# Editing a minibinder against a Bacteroidota thioesterase

A phenylalanine in a loop is the only aromatic residue in this site on a Bacteroidota thioesterase. The rest includes a glycine-bearing helical surface and a stretch of strand where hydrophobic and charged side chains alternate.

Target sequence: MSKIRNPFVKREGYNCFGCSPDNKQGLRLNFEIDGDFVVARWQPEPHFQGWNNTLHGGIQATLLDELASWLVFVKLNTSGVTSRMEVKLRKPVTTNQGTLFLKGKLREMKRNIAVIDTWLYNSEMEMCTEAVMYYFTFPQEIAKEKFWYPGKDAFFDPRD

The starting minibinder has 64 residues: MSELDEEFDEMMREASRDEALAAAEFLKDALEKMHPDLTYTIEVELDEDGDYVFRIPATPKDNQ

A model of the two together, with the target as the first chain:
């Protein structure tokens, strides 16, 4: 597995809900490359719980959306915006069962739309939530000029 | 087969739909904050396996 670095942490005032390591109220996601997959391990905290000690479904969908956006960054070498999501909440996720596992993989490109399959697993490796993400991807020059895409190399440390 | 079994199944389906709708509404708010030029709409359906699926398609606010 290859570690994916967060190049945005160098920007002054960066406090992104999804990925900033300094946002203690946020998700603080970190990602790795595992072959064709982008993966993450995530420990749910109680302030993300929904009804009856379960993880809020909106947080689950947000985790998978962040994973898909990072797949676009590192596998497609550009940025994109969510154009559509299809989410299935198949099994409850509790906030006290330990580390969750996320993974995603590019299924196909339909012109400039990336179709990305994503999955969320509980600590017992049971699949609890799955989603298909549809990302409108930009040409790389547009992503750099208008959407602050820093280039693919910014996500990797040669020392890794 | 009983009316009680049928009533219980209906209660469980309604709770699952409400959970899916709440998740979709949370996500719509988050996406519209991240992408202020887009509007996201929510569609909730029951799939063939009896699981709720929500879809959140985007449309531009300005169709220029």
């Amino acid at each position: 597995m290859s570690k994916i670095r967060n190049p945005f942490v160098k920007r002054e005032g960066y406090n992104c809900f999804g990925c900033s390591p300094d946002n203690k109220q946020g998700l603080r996601l970190n990602f790795e490359i595992d072959g064709d997959f982008v993966v993450a391990r995530w420990q749910p905290e109680p302030h993300f719980q929904g009804w009856n000690n379960t993880l809020h479904g909106g947080i689950q969908a947000t985790l998978l959306d962040e994973l898909a956006s990072w797949l676009v960054f590192v596998k497609l070498n550009t940025s994109g915006v969510t154009s559509r999501m299809e989410v299935k909440l198949r099994k409850p996720v509790t906030t006290n069962q330990g580390t969750l596992f996320l993974k995603g993989k590019l299924r196909e490109m339909k012109r400039n739309i990336a179709v990305i399959d994503t999955w969320l697993y509980n600590s017992e490796m049971e699949m609890c939530t799955e989603a298909v993400m549809y990302y409108f991807t930009f040409p790389q020059e547009i992503a750099k000029e208008k959407f602050w895409y820093p280039g693919k190399d910014a996500f990797f440390d040669p020392r890794d | 087969m009983s009316e009680l079994d049928e009533e219980f199944d209906e209660m469980m389906r309604e709770a699952s739909r409400d959970e899916a709708l709440a998740a979709a509404e949370f996500l719509k708010d988050a996406l519209e904050k991240m992408h202020p030029d887009l509007t996201y709409t929510i569609e909730v359906e029951l799939d063939e396996d009896g699981d709720y699926v929500f879809r959140i398609p985007a449309t531009p606010k300005d169709n220029q």

Every structure and effect described here is computed, and none comes from a binding experiment. Each variant is built on the working design, the best so far, and compared with it. At the start, the binder has no reliably predicted position on the target.

## Ile56Leu

Binder Ile56, in the second strand, has no dependable contacts yet. Swapping it for its isomer leucine gives a variant that scores level with the working design. The binder's position remains uncertain, and the edit is set aside.

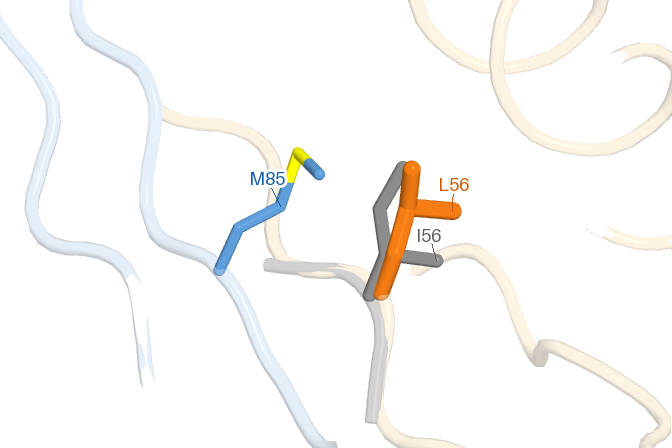
Ile56Leu is shown near target Met85, with the old side chain gray, the new one orange and target residues blue. Here and below, any dashes link polar atoms that lie close in one sampled model; some don't hold up in repeat predictions, and the text doesn't count them.

## Phe26Ile

Binder Phe26, in the second helix and likewise without known partners, becomes isoleucine. This variant scores below the working design, so Phe26 stays. With neither version reliably placed, contacts cannot explain the drop.

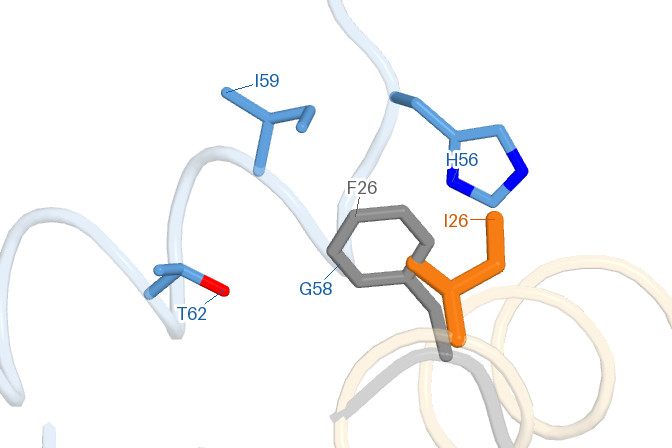
Phe26Ile is shown with target His56, Gly58, Ile59 and Thr62.

## His35Tyr

Tyrosine replaces His35, a binder loop residue with no established contacts. The variant scores about even with the working design and is not kept, although the model now places the tyrosine against target Val81.

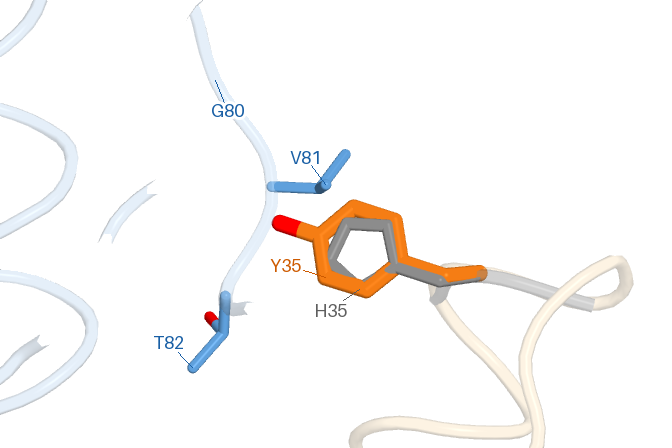
His35Tyr is shown with target Gly80, Val81 and Thr82.

## Arg55Ile

Arg55, in the binder's second strand, also lacks assignable contacts. With isoleucine here, the variant scores above the working design and replaces it.

Ile55 rests against target Arg84 and Glu86. Its β-branched side chain suits a strand and can cover the aliphatic stems of those residues. Removing a positive charge near Arg84 may also help.

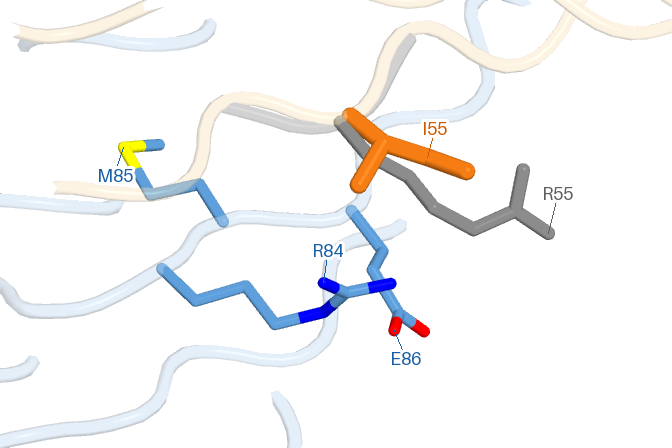
Arg55Ile is shown with target Arg84, Met85 and Glu86.

## Ala23Gly

Binder Ala23, in the second helix, lies against target Gly57. Trimming it to glycine produces a variant that scores below the working design, and the alanine stays.

The binder loses its reliable placement. The methyl group probably fills a small space over Gly57, and glycine also tends to destabilize helices.

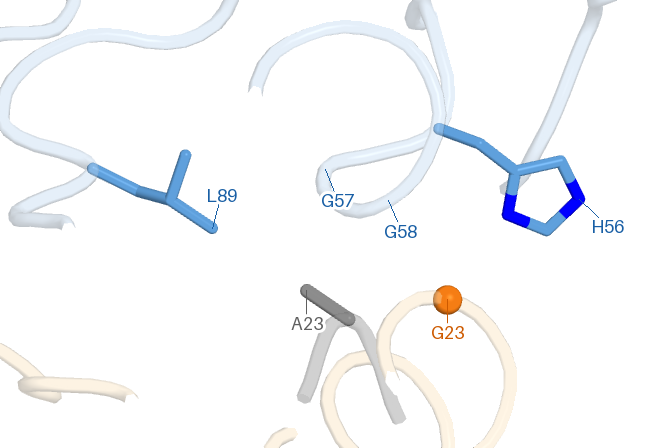
Ala23Gly is shown with target His56, Gly57, Gly58 and Leu89.

## Ile56Leu alongside Ile55

Binder Ile56 now makes a backbone hydrogen bond with target Met85. This time the leucine variant scores above the working design and is carried forward.

The hydrogen bond is unchanged, so the contacts offer no direct explanation. Leucine's shape may matter only once the strand is seated, which would fit its earlier lack of effect.

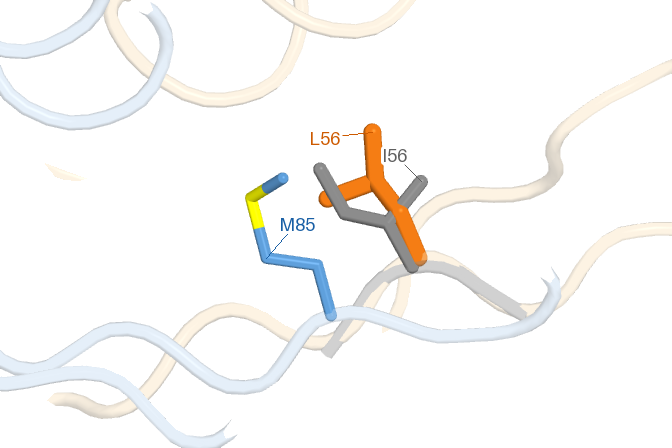
Ile56Leu is shown beside target Met85.

## Phe54Asp

Binder Phe54 touches target Ala61, Val87 and Leu89, and its backbone hydrogen-bonds to Val87. An aspartate in its place scores far below the working design and is discarded.

The model can no longer position the binder reliably. The likely cause is the exchange of a large nonpolar ring for a charge that is costly to bury among hydrophobic residues.

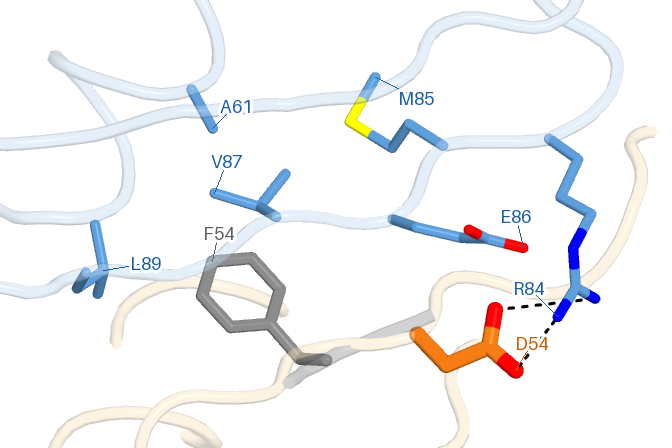
Phe54Asp is shown with target Ala61, Arg84, Met85, Glu86, Val87 and Leu89.

## Val53Asp

Aspartate is next placed at binder Val53, which leans on target Lys88. The result scores below the working design, so valine remains.

Asp53 still touches Lys88 but forms no salt bridge, and binder Asp47 loses its bridge to target Arg90. Aspartate's poor fit to strands may outweigh any attraction to the lysine.

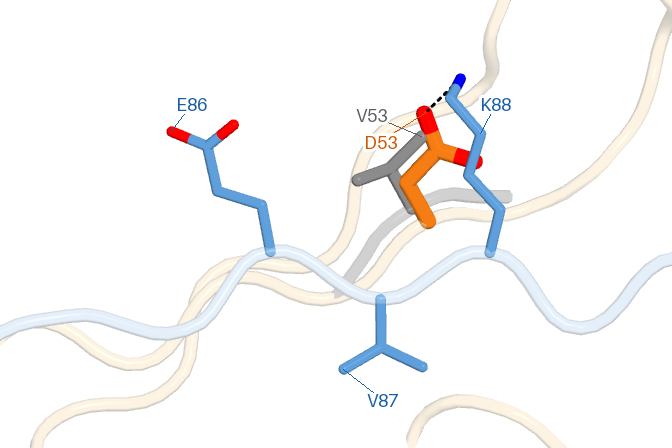
Val53Asp is shown with target Glu86, Val87 and Lys88.

## Ala30Arg

Binder Ala30, in the second helix, only grazes target Thr62. The arginine variant scores above the working design and takes its place.

Arg30 reaches target Phe17, and in later models it forms a salt bridge with target Glu66. A long, positively charged side chain plausibly suits a spot offering both an aromatic ring and an acid.

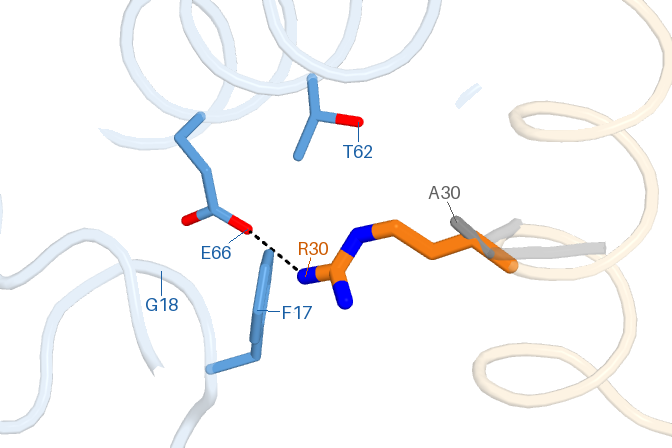
Ala30Arg is shown with target Phe17, Gly18, Thr62 and Glu66.

## Ala23Gly alongside Leu56 and Arg30

Binder Ala23, still resting on target Gly57, is changed to glycine in the newer background. Again the variant scores below the working design and is dropped.

Gly23 merely brushes target His56, Gly57 and Gly58. Binder Tyr52 gains a backbone hydrogen bond with target Leu89, but binder Leu27 leaves target Ala61 and the Asp47 bridge to target Arg90 breaks. Both glycine results suggest that the methyl group helps seat the helix.

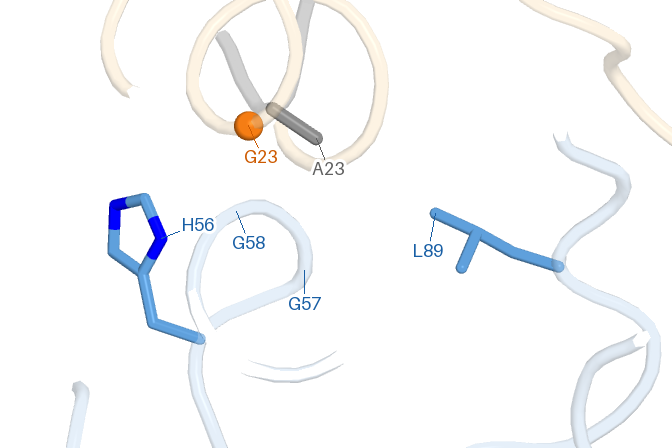
Ala23Gly is shown with target His56, Gly57, Gly58 and Leu89.

## Asp49His

Asp49, in a binder loop, forms a salt bridge with target Arg90. Histidine here scores on a par with the working design, which is left unchanged.

His49 makes only a glancing contact with Arg90. The lost bridge apparently contributes little, as is common for ion pairs exposed to water.

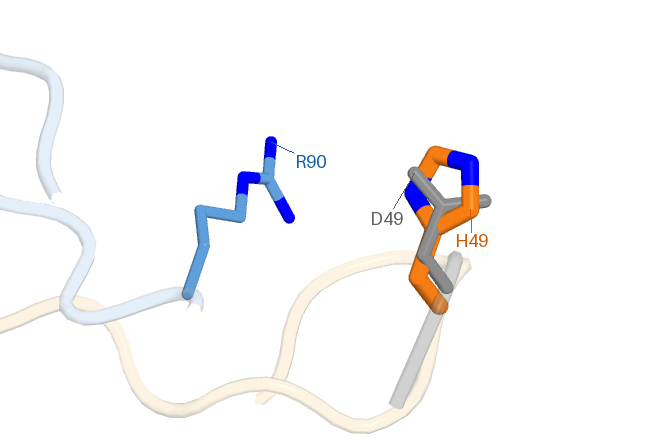
Asp49His is shown with target Arg90.

## Ala15Phe and His35Tyr

Two binder loop residues change together: Ala15, which has no consistent target contact, and His35, which now touches target Val81. The pair scores above the working design, and both edits are kept.

Phe15 meets target Trp51, while Tyr35 keeps the Val81 contact. Binder Leu27 and Asp51 gain contacts with target Gly58 and Lys88, respectively, and binder Tyr52 gains a backbone hydrogen bond with target Leu89. Binder Arg30 leaves target Phe17, and binder Asp47 loses its bridge to target Arg90. Added aromatic surface may help, but neither edit can take the credit: His35Tyr alone was neutral only in a different background.

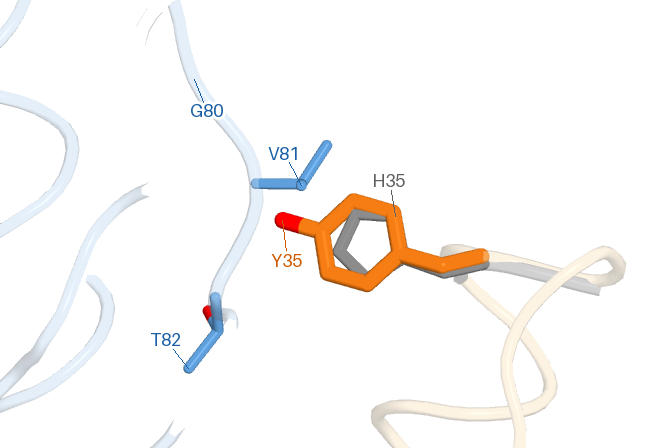
His35Tyr, one of the two edits, is shown with target Gly80, Val81 and Thr82.

## Phe54Glu

Binder Phe54, which touches target Val87 and hydrogen-bonds to its backbone, now becomes glutamate. The variant scores far below the working design and is rejected.

Glu54 keeps both interactions, but contacts shift elsewhere. Binder Arg30 trades its bridge to target Glu66 for contact with Phe17, binder Leu31 meets target Met85, and binder Leu27 and Asp51 leave target Gly58 and Lys88. As with aspartate, a charge on this hydrophobic patch is the probable problem, even with the backbone still paired.

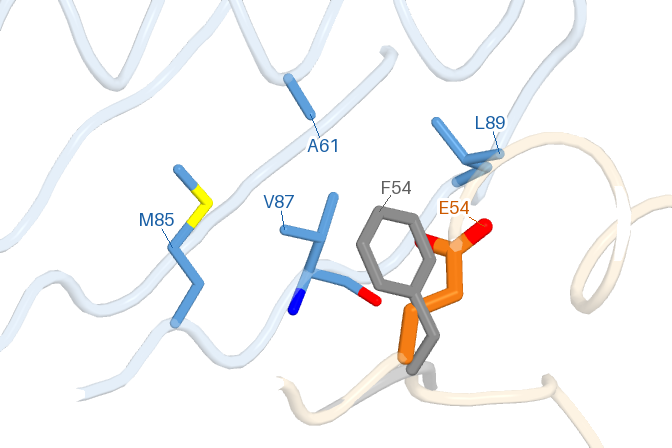
Phe54Glu is shown with target Ala61, Met85, Val87 and Leu89.

## Asp47Tyr and Asp51Trp

Binder Asp47, in the first strand, forms a salt bridge with target Lys88. Binder Asp51, in the second, touches Lys88 and bridges to Arg90. Making both aromatic yields a variant that scores far below the working design, so the aspartates stay.

Tyr47 has no lasting target contact, and Trp51 takes over the backbone hydrogen bond to target Leu89 from binder Tyr52. At target Lys88, binder Asp49 and Tyr52 move in as Val53 departs. Binder Leu27 also leaves target Gly58, while Leu31 meets target Met85. Lost charge pairing and a disturbed strand are plausible causes, though the two edits cannot be separated.

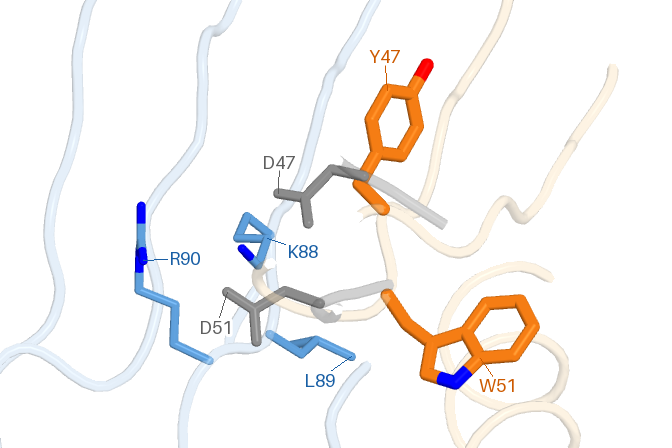
Asp47Tyr and Asp51Trp are shown with target Lys88, Leu89 and Arg90.

## Tyr52Trp

Binder Tyr52 hydrogen-bonds through its backbone to target Leu89. Enlarged to tryptophan, it gives a variant that scores above the working design and succeeds it.

The hydrogen bond persists, and binder Phe15 gains contacts with target Leu89, Lys91 and Pro92. The benefit may therefore be indirect, with the larger ring helping to position the binder's own loop.

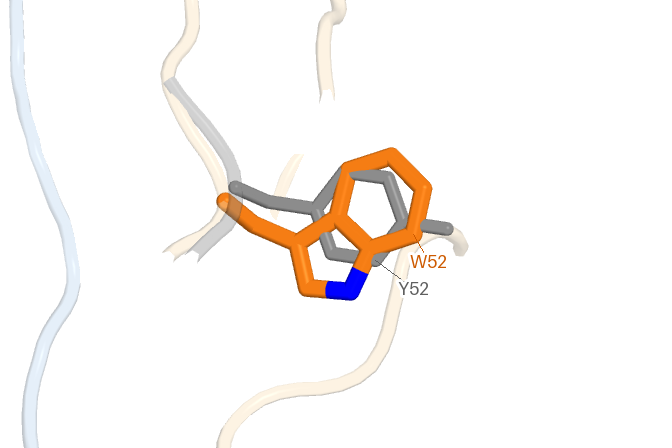
Tyr52Trp is shown with no target residue close enough to be drawn.

## Pro57Glu

Binder Pro57, in the second strand, lightly touches target Ser83 and Arg84. The glutamate variant scores about the same as the working design, and proline is retained.

Glu57 forms a salt bridge with Arg84, while binder Leu31 and Phe54 gain contacts with target Thr82 and Ala61, respectively. Why these additions bring no gain is unclear, though losing proline's rigidity might offset them.

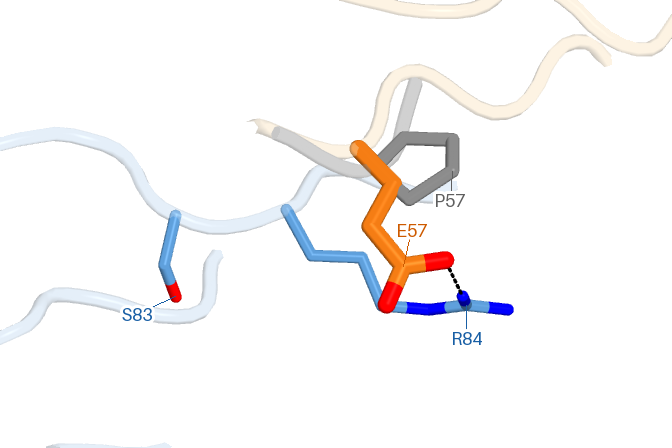
Pro57Glu is shown with target Ser83 and Arg84.

## The final design

The best design overall is the Tyr52Trp variant, which also carries Ala15Phe, Ala30Arg, His35Tyr, Arg55Ile and Ile56Leu. It scores far above the start, and its interface is predicted with confidence.

Final sequence: MSELDEEFDEMMREFSRDEALAAAEFLKDRLEKMYPDLTYTIEVELDEDGDWVFILPATPKDNQ

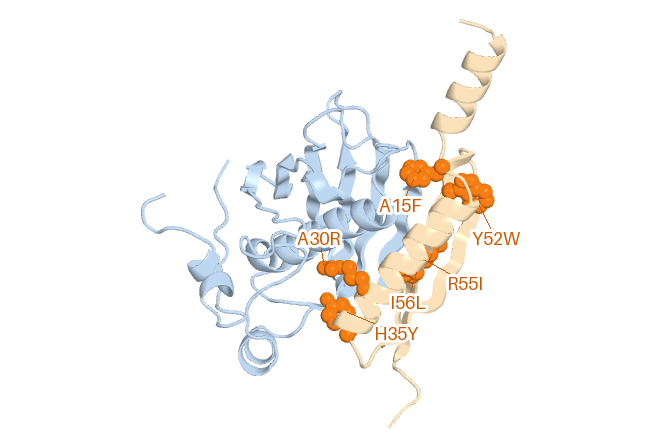
The final complex is shown with the target pale blue, the binder pale orange and the side chains that differ from the start as orange spheres.

## What this target wants from a binder

The predictions favor a binder strand paired with the target's own, with binder Trp52, Phe54, Leu56 and Ala58 making backbone hydrogen bonds to target Leu89, Val87, Met85 and Ser83, respectively. Position 54 suits a large hydrophobic side chain over target Met85, Val87 and Leu89. Leucine is preferred at 56 and tryptophan at 52, while nonpolar, β-branched residues suit 53 and 55.

On the binder's helix, the models favor alanine at 23 over target Gly57, hydrophobic Phe26 and Leu27 around target Gly58, and arginine at 30 within reach of target Glu66. Acids at binder positions 47 and 51 complement target Lys88 and Arg90, and the loop aromatics at 15 and 35 are favored as a pair.

The edits to avoid are acids at 54, aspartate at 53, glycine at 23, and making 47 and 51 aromatic together. Isoleucine at 26 also fares worse, though before the binder is reliably placed. Losing a peripheral salt bridge at 49 or adding one at 57 makes little predicted difference.